# Editing a minibinder against a Caldisphaera macroH2A1-like protein

Our target was a putative phosphatase from Caldisphaera, a protein resembling the C-terminal domain of histone macroH2A1. The sequence used may represent just one domain.

Target sequence: MHMFKLNNTVILIKLGDITQEEVEAIVNPANSYLIMGGGVAGAIKKKGGKIIEEEALKYSPIDIGKAVLTNAGKLKARFVIHSPTMKYPGELTNENNVRSSIKAALKIALEKGIKSIAFPGMGTGVGGISYNLGAKILIEEIKEFVEKNDHFEIIEIVAYEKEFYDELEKYAVSLLSNRI

The site lay along the target's N-terminal strands and a neighboring loop and strand. Facing it was a helical minibinder of 94 residues, which presented mainly its third and fourth helices.

Starting design: SEEQTREARRLSRRLLALIKNDPDSAGSRERLKKALASGEKDRMIKQLMRAVNKYNRDLEKKRERGEDRTTERQRRELEDVRRRAEALMERMNQ

Here is the predicted structure of the unmutated complex.
């Protein structure tokens, strides 16, 4: 686990299972149709219950760059933020879409008064974004948002795989460390 | 390390004393007390950093409104807890 302070926000990087996090909201790296078939979305549905997907589908479809909030069923988190990284289930994605997805999740959390949020890898599964690029994008977008908005108490990035965690650590140390 | 765990415990107790009667810190007290009970270093440092930063933010807002009722001694104690908690967090990362 690595922890950083940026202004009044704790930024935390950990190896673990996002479906177990005790935060107000966890982020689902969705598709525009909000179908929760596999990967992180599938794990969220499996652990939290199909009600999460049923609520999300009422908003389907949503564009990349938009996000919706649902209740979190049986999860420890209170809400799920569904933010598409791709249009169709299983589609490859790109850096710009992933950045837009992260921004949309942070924006709806701000608008809804959510003070604690956890991100998984965004676009790094079937979306085809490398762990290196995915880690860079997450750290950069979170840093920029926190610098502009004094809102969050804690932002977590939860890596399921050690390789992704190592890339997150690298970029977080580079971009978030107070060297003095 | 055992030293880091002991320091996390000490700083957590100091912060709990500072926020004992603050109505806006009920969640922070709950989470920090649970972290102390767990004995887990990483969990204690997480909840300590979260709680101290939140309390600092709340006091900054109260000062802007002329509503901060903390004493100078309490402010000094908060600044020392914040500084030591940040140092502990940085050592944990190493």

Every structure and binding effect here was predicted by computer, not measured in a laboratory. At each step, the edits were made to the running best and judged against it.

## 1. Position 92

We begin with leucine in place of the binder's Met92, which lay on helix 4 against target Met3. The variant was predicted to bind worse and was dropped. Leucine still touched Met3, so the contacts offered no clear explanation, though flexible methionine may have fitted better.

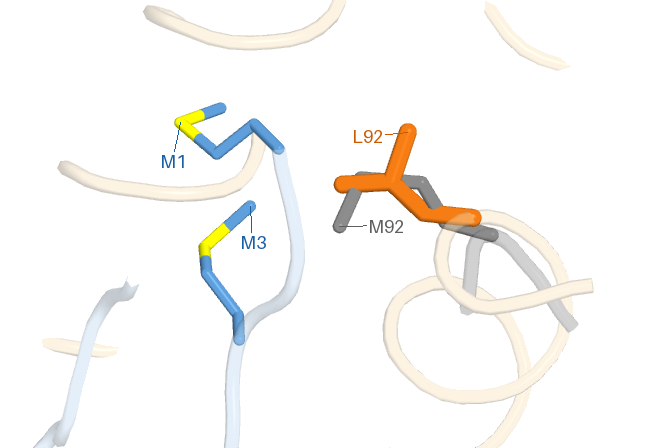
Leucine in place of Met92 near target Met1 and Met3, with the old side chain gray, the new one orange and target residues blue. Each close-up shows one of several predicted models, with close polar atoms joined by dashes; only those that persist from model to model count as bonds in the text.

## 2. Positions 86 and 90

Next came arginine in place of Glu86 and alanine in place of Glu90, both on helix 4. Glu86 had formed a salt bridge with target Lys5, while Glu90 only grazed target Asn178.

By the calculation, this variant probably bound far less strongly, and it was discarded. No reliable pose emerged. A positive charge facing Lys5 was a plausible cause, but the edits were not separated.

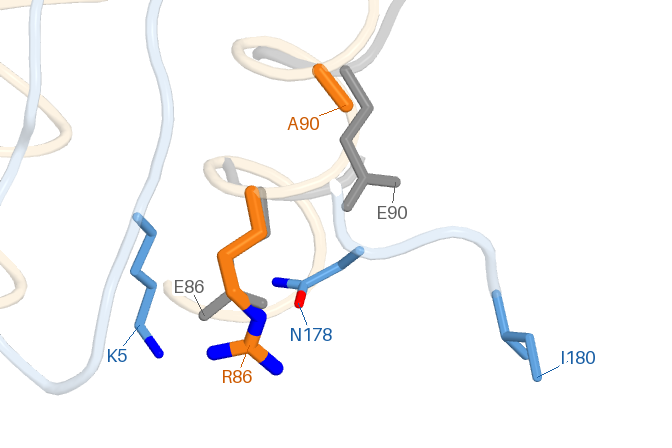
Arginine at 86 and alanine at 90, laid onto the earlier pose near target Lys5, Asn178 and Ile180.

## 3. Positions 46 and 53

On helix 3, this step put proline in place of Lys46 and aspartate in place of Asn53. Lys46 had rested on target Met3, Leu12 and Ile154 and paired with Glu156. Asn53 had touched target Lys5 and Asn8.

Predicted affinity came out far behind the running best, which stayed. Asp53 gained a salt bridge to Lys5, but proline lost Ile154 and Glu156. Proline also tends to disrupt helices, although either edit could have done the damage.

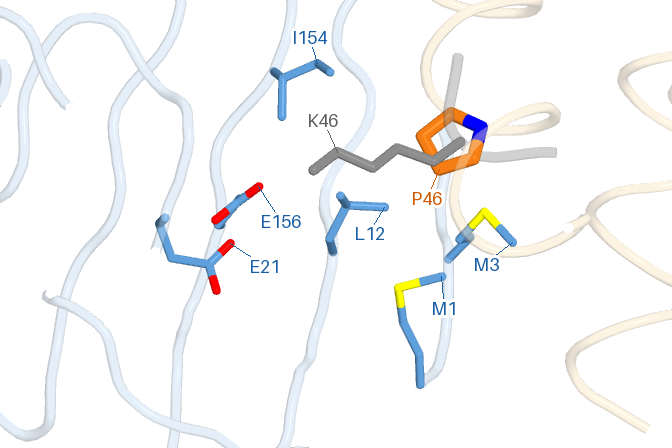
Proline in place of Lys46, with target Met3, Leu12, Ile154 and Glu156 among the residues drawn.

## 4. Positions 53 and 54

Aspartate in place of Asn53, beside target Lys5 and Asn8, now came with arginine in place of Lys54, which had leaned on target Glu153. The variant was predicted to bind far worse and was set aside. The model could not place it with confidence. Since arginine preserved the charge at 54, suspicion fell on the aspartate.

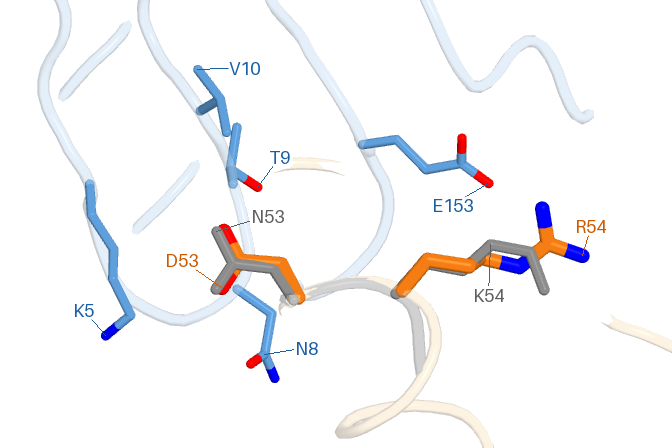
Aspartate at 53 and arginine at 54, laid onto the earlier pose near target Lys5, Asn8, Val10 and Glu153.

## 5. Position 53

Then came aspartate in place of Asn53 alone, at the same spot by target Lys5 and Asn8. In the model it probably bound far less strongly, so the starting design remained the running best.

Again there was no dependable pose, and this edit was evidently enough to cause a large loss. Nearby Lys5 might have seemed inviting, but target Val10 and Glu153 were also close, and a partly buried negative charge would likely have been costly there.

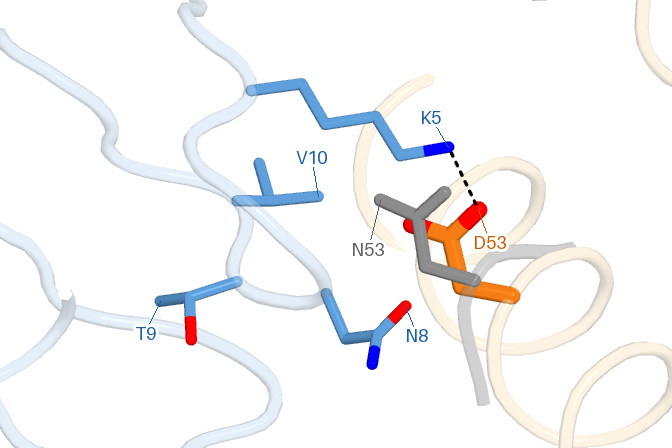
Aspartate in place of Asn53 near target Lys5, Asn8, Thr9 and Val10.

## 6. Positions 42 and 53

This step put glutamate in place of Asp42, which touched target Met1 from helix 3, and valine in place of Asn53, by target Lys5 and Asn8. Computed affinity came out ahead, and the variant became the running best.

Glu42 still touched Met1. Val53 kept the old contacts and added target Val10 and Glu153. Elsewhere, binder Arg50 gained a hydrogen bond to target Ser116 and binder Met92 reached Met1, while binder Lys46 left Met3. A small nonpolar side chain plausibly suited the surface around Val10, but neither edit could be credited alone.

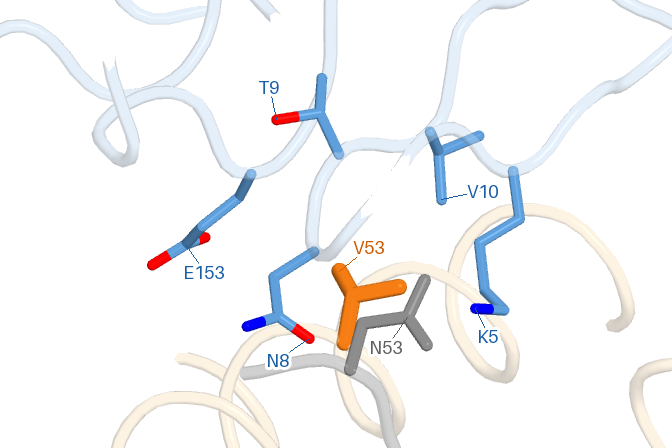
Valine in place of Asn53 among target Lys5, Asn8, Thr9, Val10 and Glu153.

## 7. Positions 42 and 50

Next were alanine in place of Glu42, beside target Met1, and glutamate in place of Arg50. From helix 3, Arg50 had formed a salt bridge with target Glu153, hydrogen-bonded to Ser116 and lain against Ile154.

The variant was predicted to bind far worse and was not kept. Alanine still touched Met1, but Glu50 lost the arginine's interactions and brought negative charge close to Glu153. Binder Arg31 lost its bridge to Glu153 too. Repulsion was a likely cause, though the alanine may have contributed.

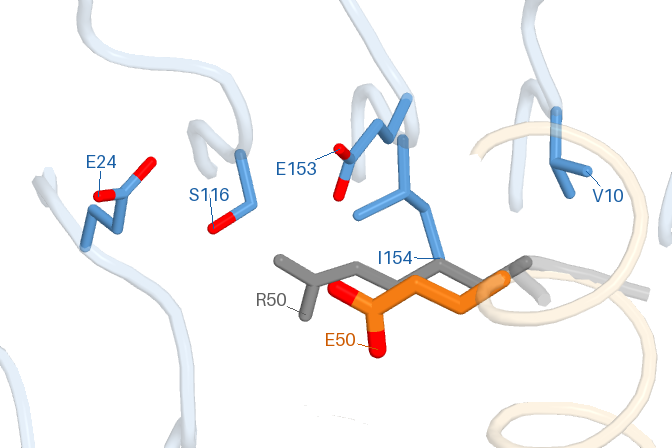
Glutamate in place of Arg50 near target Val10, Ser116, Glu153 and Ile154.

## 8. Position 45

Here we had valine in place of Ile45, a helix 3 residue resting on target Met3. By prediction, it probably bound about as strongly, and Ile45 stayed. Valine kept the Met3 contact, although binder Met92 lost touch with Met1 and Met3. A slightly smaller branched side chain apparently sufficed.

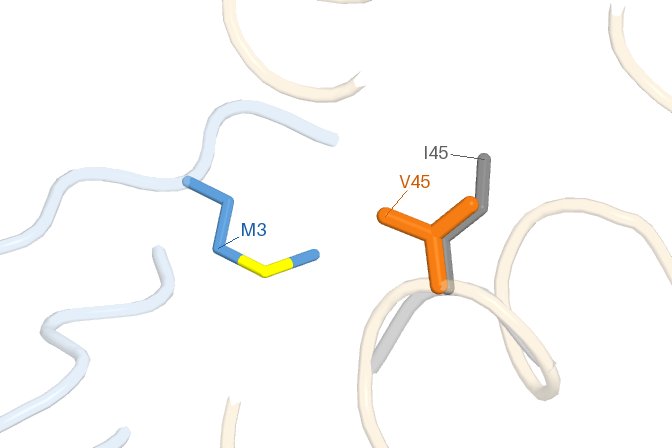
Valine in place of Ile45 beside target Met3.

## 9. Positions 42 and 92

This step combined leucine in place of Glu42 with leucine in place of Met92. Both original residues had touched target Met1, and Met92 also met Met3.

Modelled affinity came out far behind, and the pair was dropped. No trustworthy pose was found. Leu92 had already hurt in step 1, on a different background, but the share owed to Leu42 was unknown.

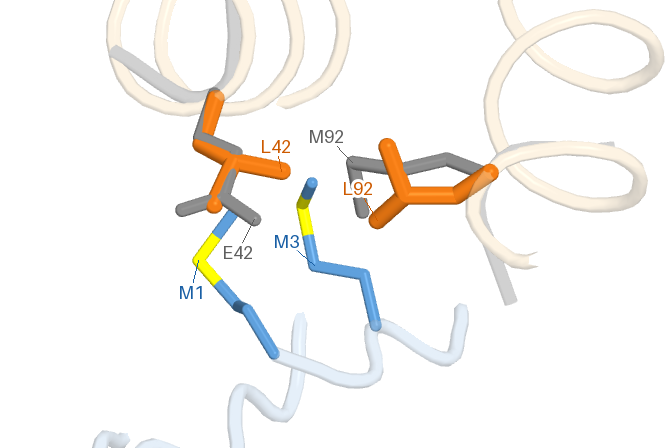
Leucines at 42 and 92, laid onto the earlier pose near target Met1 and Met3.

## 10. Position 60

Then came methionine in place of Glu60, on helix 3. The glutamate had hydrogen-bonded to target Asn8 while sitting near the like charge of Asp150. The variant was predicted to bind worse, so Glu60 remained. Methionine made no lasting contact, suggesting that the hydrogen bond was worth more than any relief from repulsion.

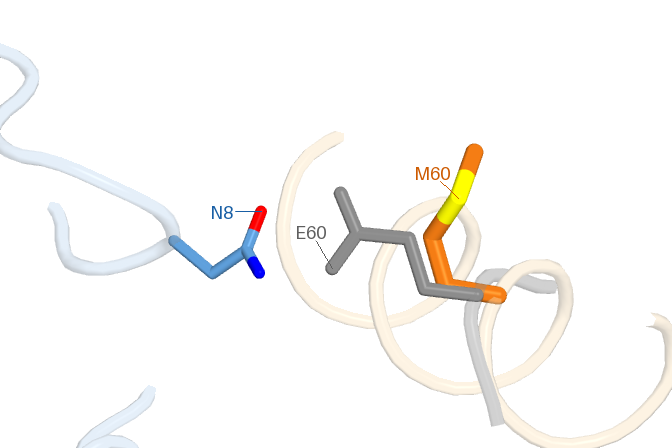
Methionine in place of Glu60 near target Asn8.

## 11. Positions 45 and 46

Next came phenylalanine in place of Ile45, on target Met3, and tyrosine in place of Lys46, which lay on target Leu12 and Ile154 and paired with Glu156. In the calculation, the variant probably bound far less strongly, and it was discarded.

Both rings kept those partners, but the salt bridge to Glu156 became a hydrogen bond. Binder Arg31 lost target Glu153, and binder Met92 lost Met1 and Met3, though binder Met89 reached Lys5. Added bulk, lost charge or both may have been responsible.

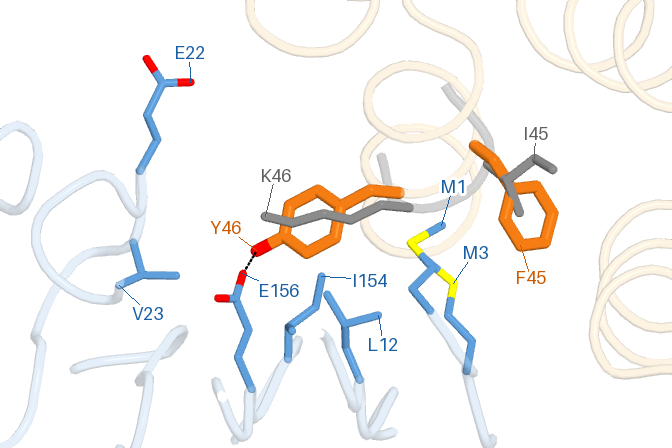
Phenylalanine at 45 and tyrosine at 46, with target Met3, Leu12, Ile154 and Glu156 among the residues drawn.

## 12. Position 42

This step put tyrosine in place of Glu42, next to target Met1. Predicted affinity came out far behind the running best, and Glu42 stayed.

Tyrosine still touched Met1, and binder Lys46 regained Met3. However, binder Arg43 lost its salt bridge to target Glu22, and binder Met92 lost Met1. The ring may have unsettled this edge of the interface.

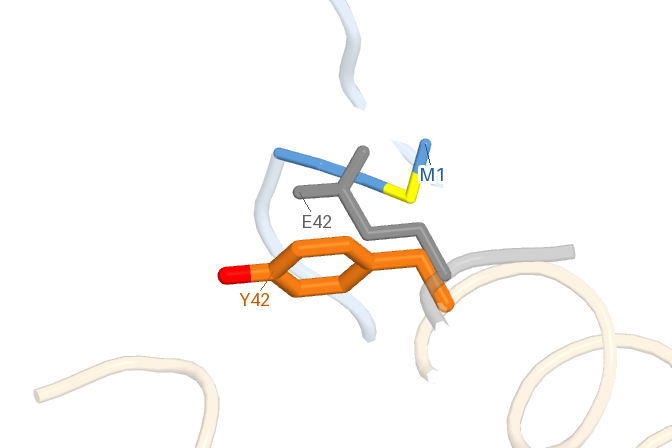
Tyrosine in place of Glu42 beside target Met1.

## 13. Position 78

Then we had phenylalanine in place of Leu78, a helix 4 residue with no persistent target contact. The variant was predicted to bind better and became the running best.

Phenylalanine made no persistent contact either, so the interface did not explain the gain. Better packing within the binder was one untested possibility.

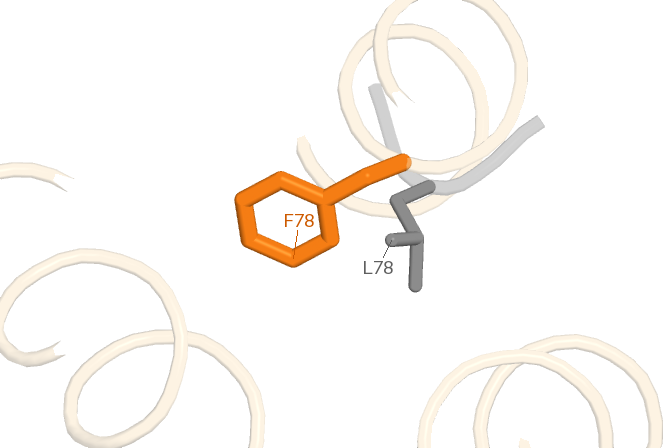
Phenylalanine in place of Leu78, with no target residue close enough to draw.

## 14. Positions 49 and 89

Next were glutamate in place of Met49 and arginine in place of Met89. Met49 had covered target Met3 and Lys5 from helix 3, and Met89 had covered target Met3 and Phe4 from helix 4.

According to the model, the variant probably bound far less strongly, and it was dropped. Its pose was uncertain. Charged groups likely suited this largely nonpolar patch poorly, though neither edit was tried alone.

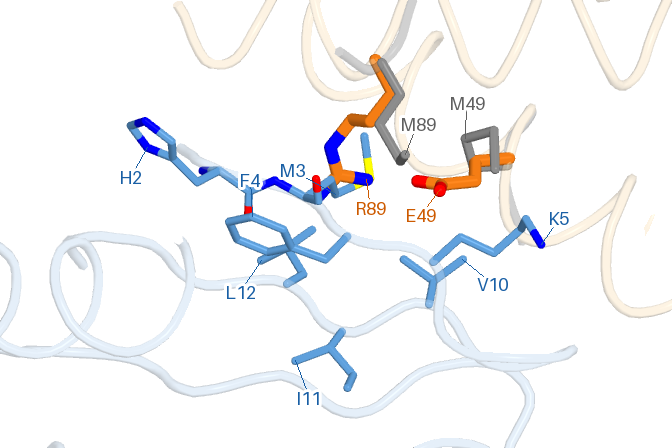
Glutamate at 49 and arginine at 89, laid onto the earlier pose near target Met3, Phe4, Lys5 and their neighbors.

## 15. Positions 67 and 90

This step put alanine in place of Glu67, in a binder loop, and glutamine in place of Glu90, on helix 4. Neither glutamate had a steady partner on the target.

Computed affinity came out about even, and the running best was retained. Ala67 made no steady contact, and Gln90 merely brushed target Asn178 and Ile180. Both positions seemed peripheral.

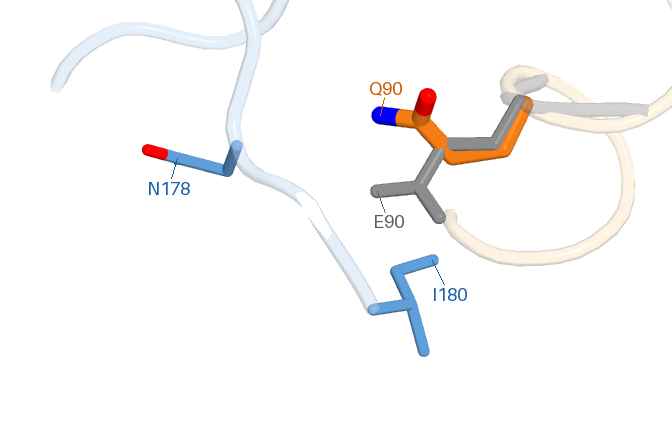
Glutamine in place of Glu90 near target Asn178 and Ile180.

## 16. Position 86

Now came tryptophan in place of Glu86, the salt-bridge partner of target Lys5. The variant was predicted to bind far worse and was not kept.

The ring lay against Lys5 but could not supply an opposite charge. Binder Met49 lost Lys5 and binder Asn93 lost its backbone hydrogen bond to target His2, although binder Lys46 gained a bridge to target Glu21. Together with step 2, this suggested that Lys5 favored an acidic partner at 86.

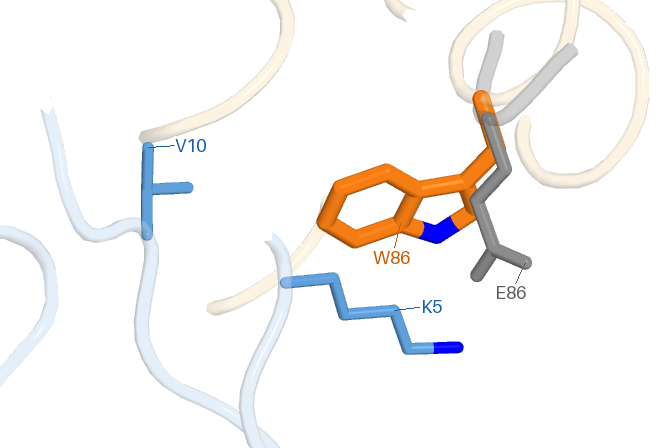
Tryptophan in place of Glu86 near target Lys5 and Val10.

## 17. Position 56

Next was aspartate in place of Asn56, which had hydrogen-bonded to target Asn8 from helix 3. By prediction, it probably bound less strongly, so Asn56 stayed.

Aspartate only skimmed Asn8, and binder Met49 lost target Lys5. Some like-charge pairs also moved apart, without rescuing the result. The asparagine's amide can donate a hydrogen bond, which aspartate normally cannot, and that may have mattered.

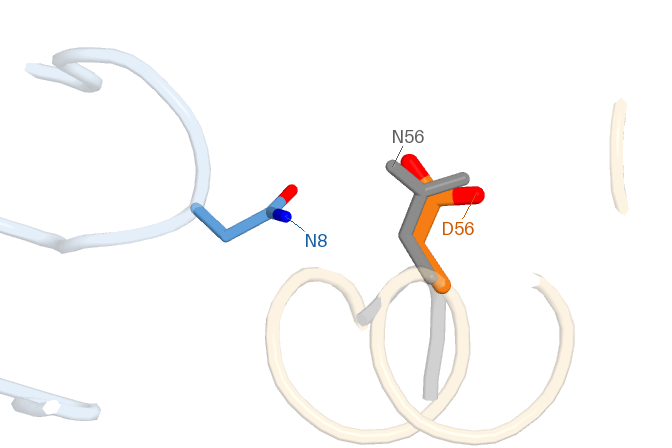
Aspartate in place of Asn56 beside target Asn8.

## 18. Position 57

This step put tyrosine in place of Arg57, on helix 3. The arginine had hydrogen-bonded to the backbone of target Asn8 and Phe152, touched His151 and formed a salt bridge with Asp150.

Predicted affinity came out far behind, and the edit was dropped. The binder adopted a different pose, with tyrosine against target Ile35, Gly37 and Pro89. Arginine's charge and hydrogen-bond donors had probably anchored it at the original site.

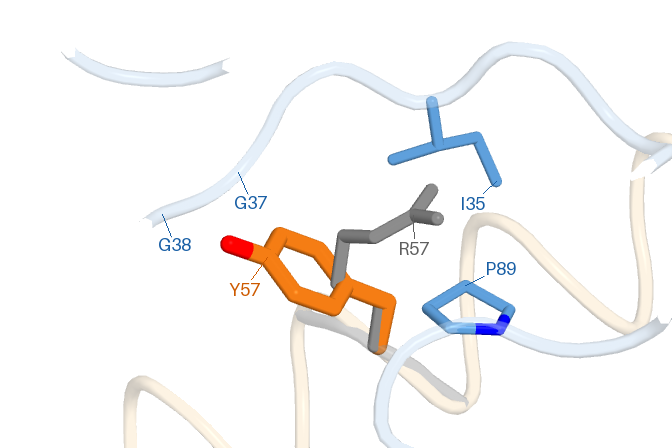
Tyrosine in place of Arg57 near target Ile35, Gly37, Gly38 and Pro89, with the old binder laid onto the new pose.

## The resulting design and what the target favored

The overall best came from step 13 and carried Glu42, Val53 and Phe78. It was predicted to bind far better than the starting design, with a confidently modelled interface.

Final design: SEEQTREARRLSRRLLALIKNDPDSAGSRERLKKALASGEKERMIKQLMRAVVKYNRDLEKKRERGEDRTTERQRREFEDVRRRAEALMERMNQ

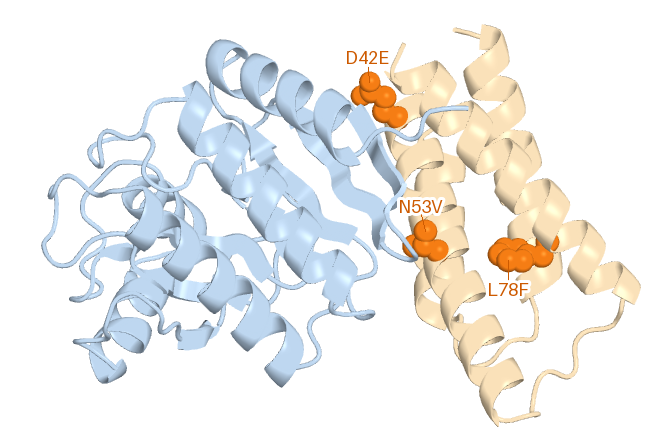
The final complex, with the target pale blue, the binder pale orange and side chains that differ from the start as orange spheres.

The predictions favored nonpolar cover for the target's N-terminal strand, supplied by isoleucine or valine at binder position 45 and methionines at 49, 89 and 92. Valine at 53, introduced together with glutamate at 42, extended that cover to target Val10. Phenylalanine at 78 helped without any steady target contact.

Around this patch, they favored complementary charges: binder Lys46, Arg50 and Arg57 facing target Glu156, Glu153 and Asp150, and binder Glu86 facing target Lys5. Binder Asn56, Arg57 and Glu60 supplied hydrogen bonds to target Asn8.

Single edits argued against aspartate at 53 or 56, aromatic rings at 42, 57 or 86, methionine at 60 and leucine at 92. With less certainty, paired edits argued against reversing the charge at 50 or 86, adding charges at 49 and 89, rings at 45 and 46, and proline at 46.